# Side-chain changes in a nanobody designed against a Microbispora STAS domain-containing protein

The target is a STAS domain-containing protein from Microbispora.

Target sequence: MRIQITSAEPALTVALGGDLDRAGVPEFRAFLSRTLAAHPPGPVRVDLSEVGFMDCAGSRSLLWADARVREWGGTATFARPSPPVLRLLRLLGLDRTLLLCGGDVATPTPVPTAVPTTGPAAAGREVRPGRD

Starting nanobody, numbered sequentially rather than by an antibody scheme: EVQLVESGGGQVETGGSLRLSCQASGSVSSIKSMAWFRQRPGKEREFVATIVILLDYETYGSSVKGRFTISRDNAKSTVYLQMNSLKPEDTAVYYCYANLGDYESWGQGTQVTVSS

Predicted starting complex, target first:
């Protein structure tokens, strides 16, 4: 099924439908580029609820869109992925790389690890070469 | 579980270059993506670059795009960050990160200092 793309309201929601694959990616990239150029930076919601199929090219296009929105000065969220799309995103590890929301997307649970914000002792200390 | 060890940090003058390395060990076949983050003095941790393994795809933070390159050596389970045209605002602790799906792993960090 060929890709279908719409946008809604001054709040930037870009809704995708059909197949997000090699054939559909160029249209999505062109649409998003035009949409960002026509609006001031801000949040962008990419609604995936009507995407029935996605492949690796489609997955790369979501990573591209995330980076493009960041470069433009905004933040992208990827909403309501269908079960097969979410499964692919999880297989690829993109469920932790992209901001996902809605549908069956679970909020990430904090995991006890060494948190780099303070880090081990080296992160909180100034390191000086040699003596001075 | 996966352990990450960074190396290659140090002091360099403005305009210089450094190459950071991150060697992964343990359950390395479980890694889905690897990335670099940094924490500048007094700032929150920020995204620098990532490589998504199965897609062989790299993406960058806007402040480093065009100057930094992430790459990996599949044979050695090692990820690199080539940093060119360094600026004083690149001074930070750089952390290697690995996403394993259910868990994430972080390195200890390596200091990069860019003198003006």
């Amino acid at each position: 099924m060929r890709i279908q793309i719409t946008s809604a309201e001054p709040a930037l929601t870009v809704a995708l439908g059909g197949d997000l694959d090699r054939a559909g990616v160029p249209e999505f990239r062109a649409f998003l580029s035009r949409t960002l150029a026509a609006h001031p930076p801000g949040p962008v919601r990419v609604d995936l609820s009507e995407v029935g199929f996605m492949d690796c090219a489609g997955s790369r296009s979501l990573l591209w869109a995330d980076a493009r929105v960041r470069e433009w000065g905004g933040t992208a969220t990827f909403a309501r992925p269908s079960p097969p799309v979410l499964r692919l995103l999880r297989l690829l590890g993109l469920d932790r790389t992209l901001l996902l929301c809605g549908g069956d997307v679970a909020t990430p649970t904090p995991v006890p690890t060494a948190v780099p914000t303070t880090g081990p002792a080296a992160a909180g200390r100034e390191v000086r070469p040699g003596r001075d | 579980e996966v352990q990450l060890v960074e190396s290659g940090g140090g002091q360099v003058e403005t305009g210089g270059s450094l190459r950071l390395s991150c060697q992964a060990s343990g359950s390395v076949s479980s890694i889905k993506s690897m990335a670099w983050f940094r924490q500048r003095p007094g700032k929150e941790r920020e995204f620098v670059a990532t490589i998504v393994i199965l897609l062989d795809y790299e993406t960058y933070g806007s402040s480093v795009k065009g100057r930094f390159t992430i790459s990996r050596d599949n044979a050695k389970s090692t990820v690199y960050l080539q940093m060119n045209s360094l600026k004083p605002e690149d001074t930070a602790v750089y952390y290697c990160y690995a996403n394993l799906g259910d868990y994430e792993s972080w390195g200890q960090g390596t200091q990069v200092t860019v003198s003006s």

All structures and binding outcomes described here are computed predictions, and none has been measured.

## 1. Mutant K32L

Set against the starting design, the first incumbent, K32L is predicted to bind far more weakly. Lys32, in the binder's CDR1, hydrogen-bonds to the backbone of target Leu91 and lies against Leu92 and Gly93. A leucine side chain cannot donate that bond, which may be why the mutant finds no reliable binding position.

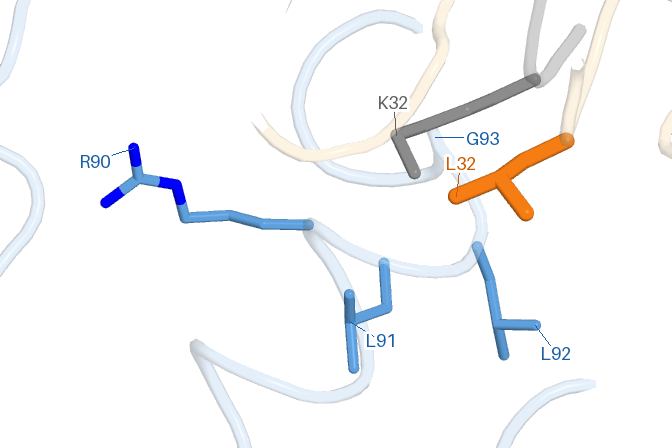
K32L near target Arg90, Leu91, Leu92 and Gly93, with the old side chain gray, the new one orange and target residues blue. These views use one predicted model apiece and draw its polar contacts as dashes; the discussion ignores those that don't recur across predictions.

## 2. Mutant V52W, N99Y

Together, V52W and N99Y are classed as affinity-enhancing in the prediction, and the mutant becomes the incumbent. In CDR2, Val52 touches only target Leu94, whereas Trp52 spans Leu63, Gly93, Leu94 and Thr97. In CDR3, Asn99 hydrogen-bonds to the target's Gly93 backbone and touches Arg96; Tyr99 covers Gly93, Asp95 and Arg96 and hydrogen-bonds to Asp95.

The binder shifts: its Leu54 moves from target Leu92 to Leu91, its Lys32 leaves Leu92, and its Tyr97 gains a hydrogen bond to Arg96. Both new aromatic side chains plausibly bury more surface, but their contributions cannot be separated here.

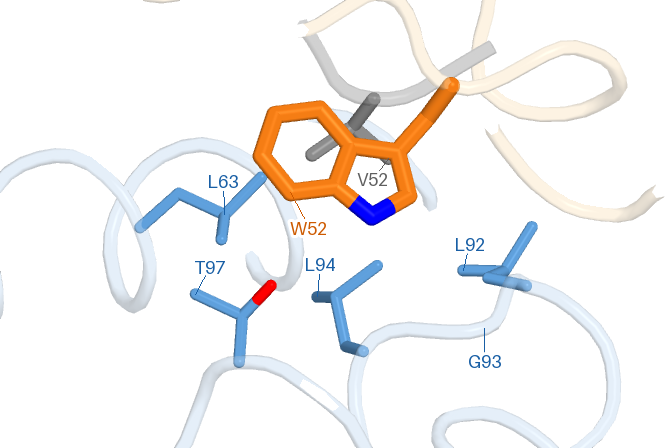
V52W beside target Leu63, Gly93, Leu94 and Thr97.

## 3. Mutant K32L

Predicted affinity after K32L stands far below that of the new incumbent. Binder Lys32 now hydrogen-bonds to the backbone of target Arg90 and still touches Gly93. Leucine again yields no dependable complex, suggesting that a donor matters here even when its partner changes.

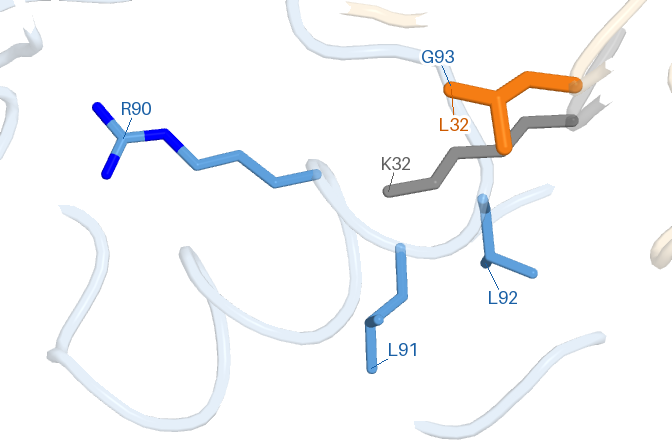
K32L beside target Arg90 through Gly93.

## 4. Mutant W52Q

In the W52Q mutant, modelled recognition of the target is much poorer than in the incumbent. Binder Trp52 occupies a largely nonpolar patch around target Leu63 and Leu94. Flexible, polar glutamine probably covers it badly, although the mutant's placement is too uncertain to show this.

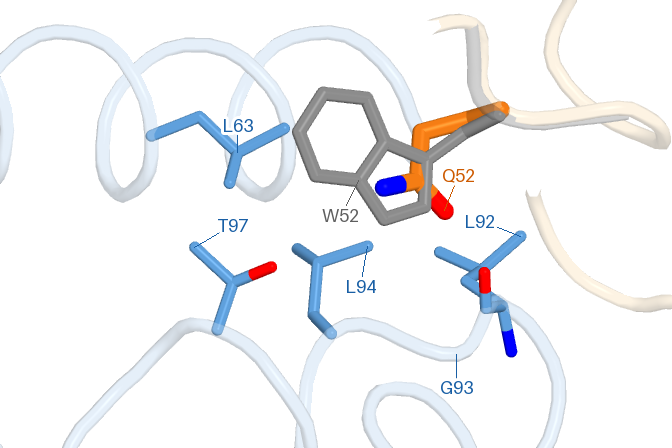
W52Q laid onto the incumbent's pose, near target Leu63, Leu94 and Thr97.

## 5. Mutant Y57F, E104L

Introducing Y57F and E104L greatly decreases predicted affinity. Tyr57 in CDR2 rests against target Arg60 and Leu63, while Glu104 in CDR3 forms a salt bridge with target Arg96. Phenylalanine keeps the ring but leucine removes the charge, so the salt bridge is the likelier loss. However, neither change is tested alone, and no trustworthy arrangement emerges.

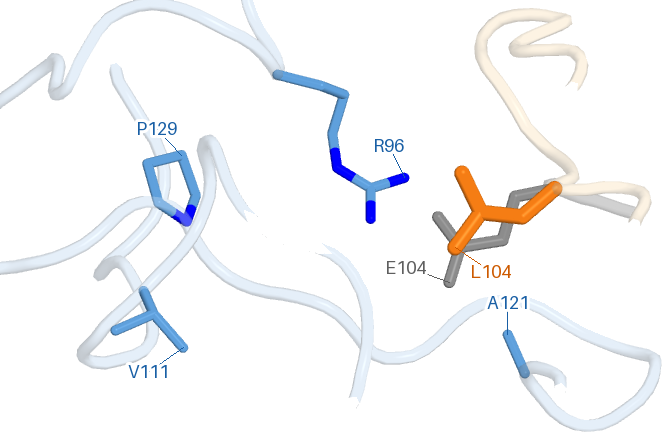
E104L with target Arg96, Val111, Ala121 and Pro129.

## 6. Mutant L54M, Y99F

Once L54M and Y99F are made, the computed interaction is severely undermined, and its geometry is unresolved. Methionine replaces the branched CDR2 leucine that touches target Leu91, and phenylalanine lacks the hydroxyl through which binder Tyr99 presumably bonds to target Asp95. Either change could be responsible.

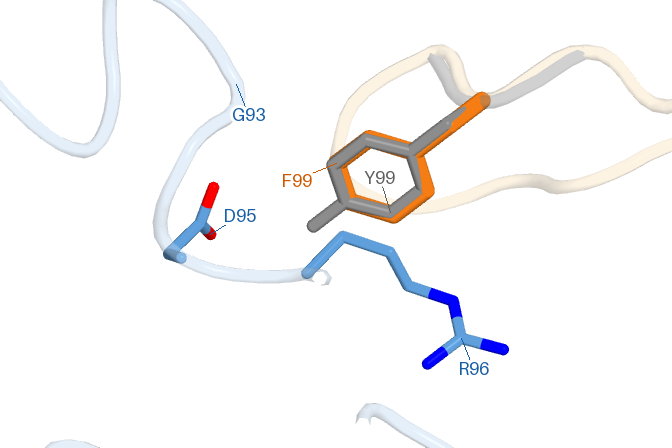
Y99F laid onto the incumbent's pose, near target Gly93, Asp95 and Arg96.

## 7. Mutant Y99M

Compared with the incumbent, Y99M shows far inferior predicted binding. Methionine offers neither the flat ring that binder Tyr99 lays across target Gly93, Asp95 and Arg96 nor a side-chain donor for Asp95. The mutant cannot be placed reliably, and hydrophobicity alone seems insufficient here.

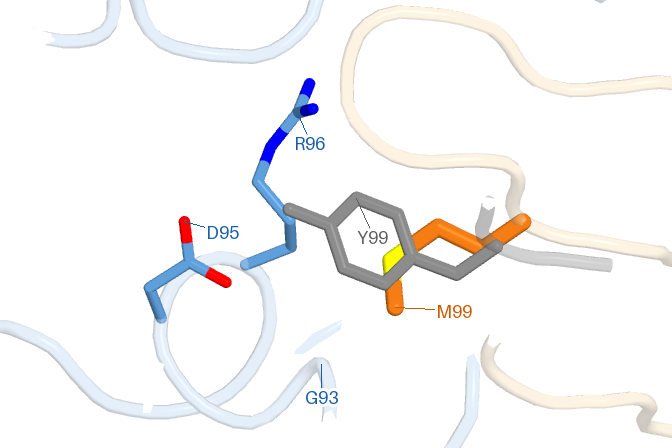
Y99M beside target Gly93, Asp95 and Arg96.

## 8. Mutant S33N

The prediction marks S33N as affinity-enhancing, and the change is carried forward. Ser33 in CDR1 has no persistent target contact, and Asn33 only grazes target Gly93 and Pro129. As the binder resettles, its Leu54 regains target Leu92 and its Glu104 meets Arg125, while its Tyr97 loses the hydrogen bond to Arg96. The benefit may come from this repositioning, since the direct contacts explain little.

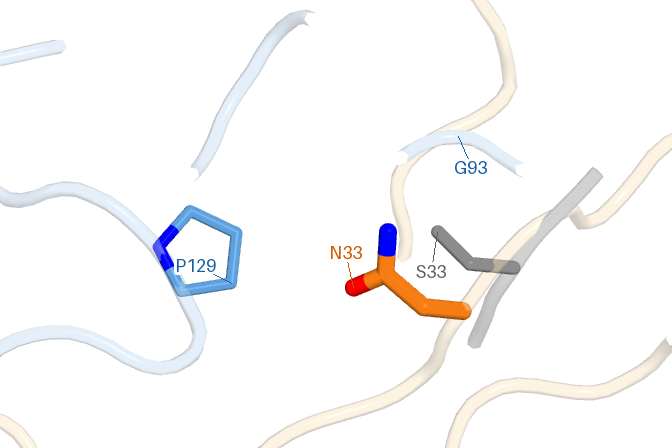
S33N beside target Gly93 and Pro129.

## 9. Mutant Y99N

Computed affinity after the reversion Y99N falls below the incumbent's. Binder Asn99 retains only target Arg96, giving up Gly93 and the hydrogen bond to Asp95. In the accompanying shift, binder Lys32 loses its bond to the target's Arg90 backbone, and binder Glu104 leaves Arg125. This isolated change supports a contribution from tyrosine itself.

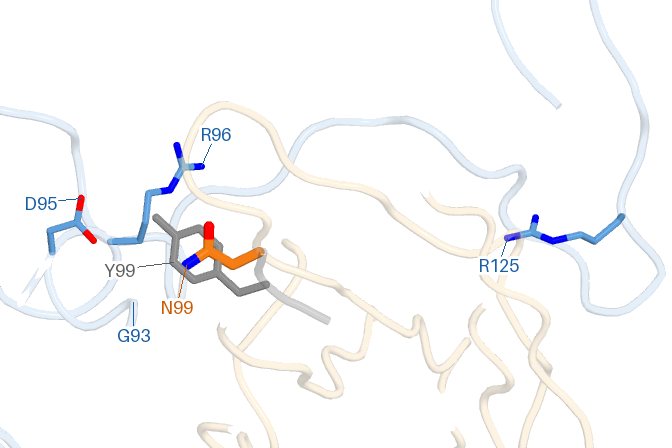
Y99N with target Gly93, Asp95, Arg96 and Arg125.

## 10. Mutant K32L

With K32L in the Asn33 background, predicted recognition is poorer than in the incumbent. Leucine keeps the contact with target Gly93 but loses lysine's hydrogen bonds to the Arg90 and Leu91 backbones. Binder Leu54 and Glu104 also part from target Leu91 and Arg125, respectively. Binder Asn33 gains a bond to the Gly93 backbone, perhaps explaining why the penalty is milder than before.

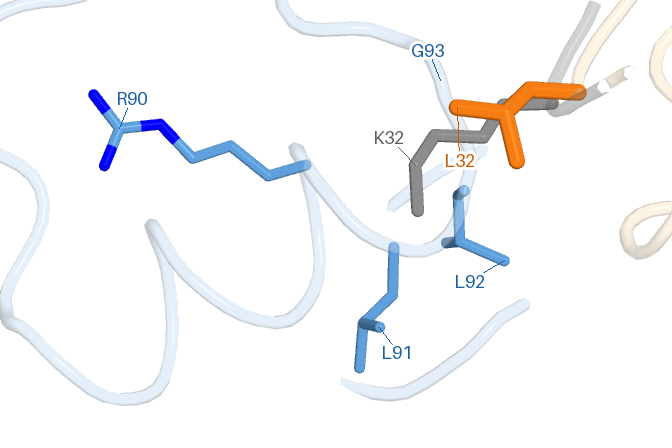
K32L near target Arg90, Leu91, Leu92 and Gly93.

## 11. Mutant N33I

Introducing N33I sharply lowers expected affinity and leaves no credible binding position. The faint contacts of binder Asn33 do not account for so large an effect. Branched, nonpolar isoleucine might crowd the target backbone near Gly93 without being able to hydrogen-bond to it.

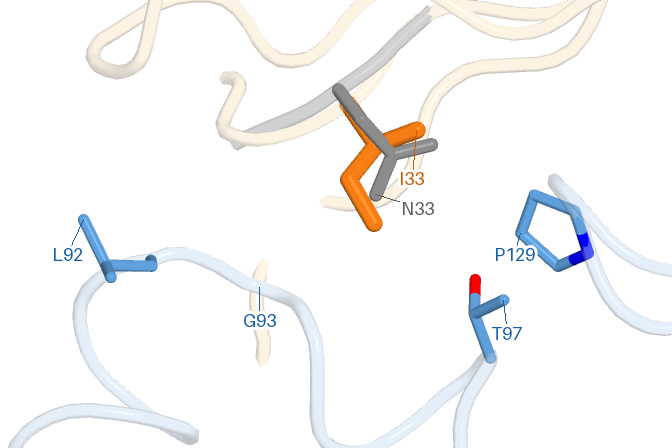
N33I laid onto the incumbent's pose, near target Leu92, Gly93, Thr97 and Pro129.

## 12. Mutant L55S, Y99H

Once L55S and Y99H are made, the modelled interaction is greatly weakened, with no well-defined complex. Leu55 in CDR2 nestles among target Cys56, Ser59, Arg60, Leu92 and Leu94, a space that serine is probably too small and polar to fill. Histidine, shorter than tyrosine, may not reach target Asp95. The loss cannot be assigned to either alone.

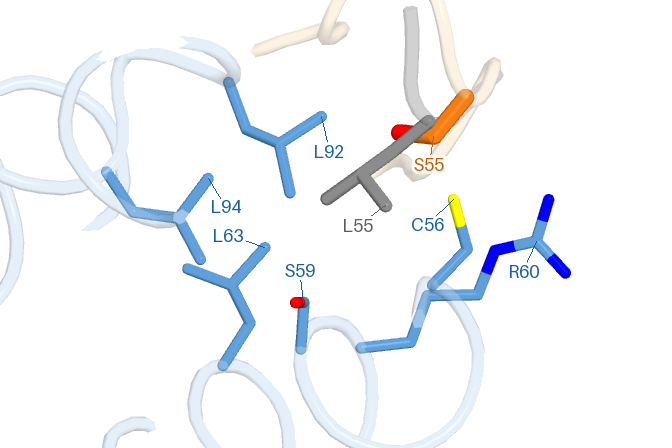
L55S laid onto the incumbent's pose, among target Cys56, Ser59, Arg60, Leu92 and Leu94.

## 13. Mutant Y97W

Set against the incumbent, Y97W is inferior in predicted binding. Tyr97 in the binder's CDR3 touches target Pro129, whereas Trp97 meets Arg96 instead. The binder moves and its Glu104 loses target Arg125, so the larger ring may disturb the neighbouring fit.

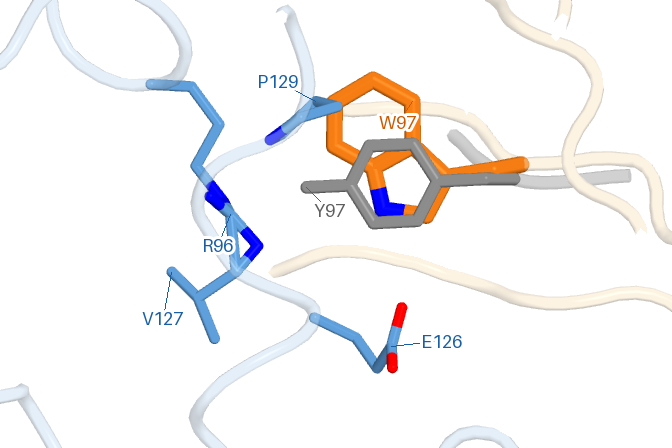
Y97W with target Arg96, Glu126, Val127 and Pro129.

## 14. Mutant T59Y, Y99A

T59Y with Y99A is predicted to be strongly affinity-reducing, and the resulting contacts are uncertain. Thr59 in CDR2 only brushes target Gly130, while alanine removes the ring and hydroxyl of binder Tyr99. Earlier results make Y99A the likelier cause, though added bulk at binder position 59 may contribute.

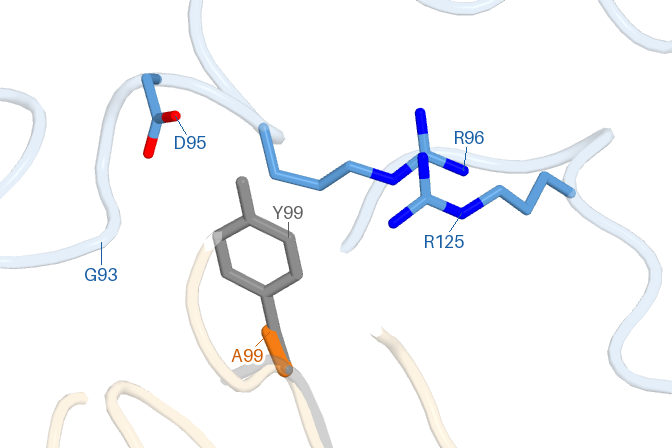
Y99A laid onto the incumbent's pose, near target Gly93, Asp95, Arg96 and Arg125.

## 15. Mutant S30D, Y99N

Modelled affinity after S30D and Y99N stands below that of the incumbent. Position 30 in CDR1 makes no lasting contact as either serine or aspartate. Binder Asn99 again keeps only target Arg96, and the same contacts with Arg90 and Arg125 disappear, although the backbone of binder Gly101 gains a hydrogen bond to Arg96. The resemblance to Y99N alone suggests that Asp30 compensates little.

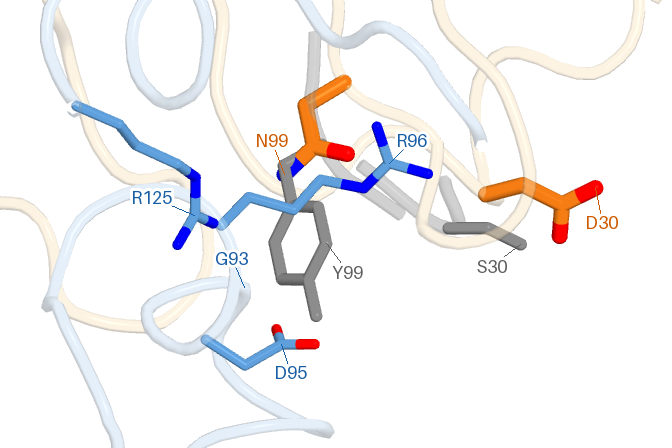
Y99N and S30D, with target Gly93, Asp95, Arg96 and Arg125.

## 16. Mutant W52F

In the W52F mutant, predicted recognition improves over the incumbent, and the change is kept. Binder Phe52 touches target Leu63, Leu94 and Thr97, just as Trp52 does. The smaller ring appears to preserve this packing while allowing a shift in which binder Asn33 hydrogen-bonds to the target's Gly93 backbone.

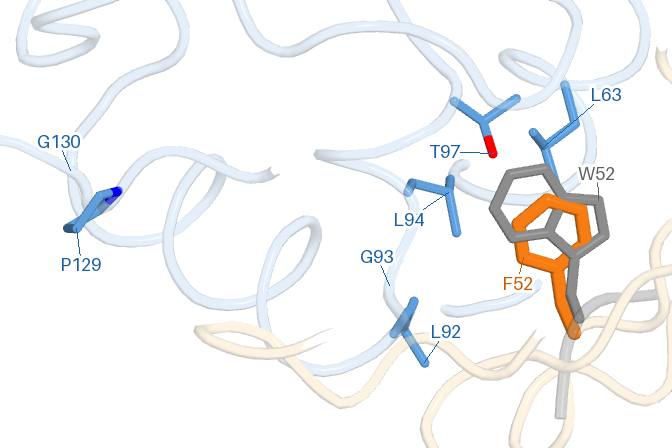
W52F among target Leu63, Gly93, Leu94 and Thr97.

## What the predictions favor

The best design carries S33N, V52F and N99Y, and is predicted to bind far better than the start, with a confidently modelled interface.

Final sequence: EVQLVESGGGQVETGGSLRLSCQASGSVSSIKNMAWFRQRPGKEREFVATIFILLDYETYGSSVKGRFTISRDNAKSTVYLQMNSLKPEDTAVYYCYAYLGDYESWGQGTQVTVSS

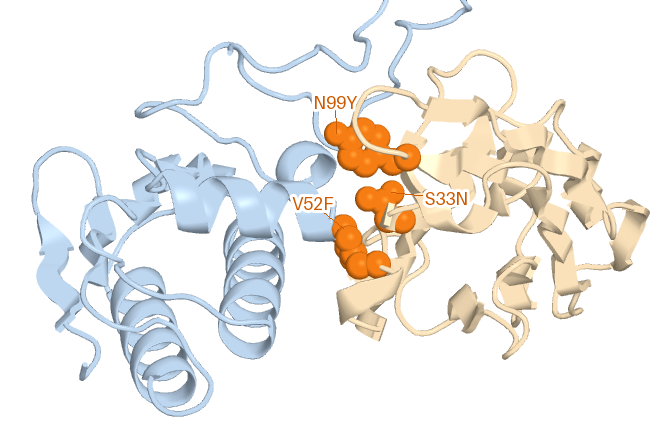
The final complex, with the target pale blue, the binder pale orange and side chains that differ from the start as orange spheres.

The predictions favor a binder that combines nonpolar packing on the target's leucines with hydrogen bonds along its Arg90 to Asp95 segment. Binder position 52 suits an aromatic ring against target Leu63 and Leu94, preferably phenylalanine. Position 99 favors tyrosine, which both covers the surface and bonds to target Asp95. Lys32 and Asn33 supply donors to the target backbone.

Binder Leu54, Leu55 and Tyr57 extend the packing, and Glu104 pairs with target Arg96. These seem worth retaining, although each is changed only alongside another residue. The predictions disfavor leucine at binder position 32, isoleucine at 33, glutamine at 52, tryptophan at 97 and every tested mutant that replaces Tyr99.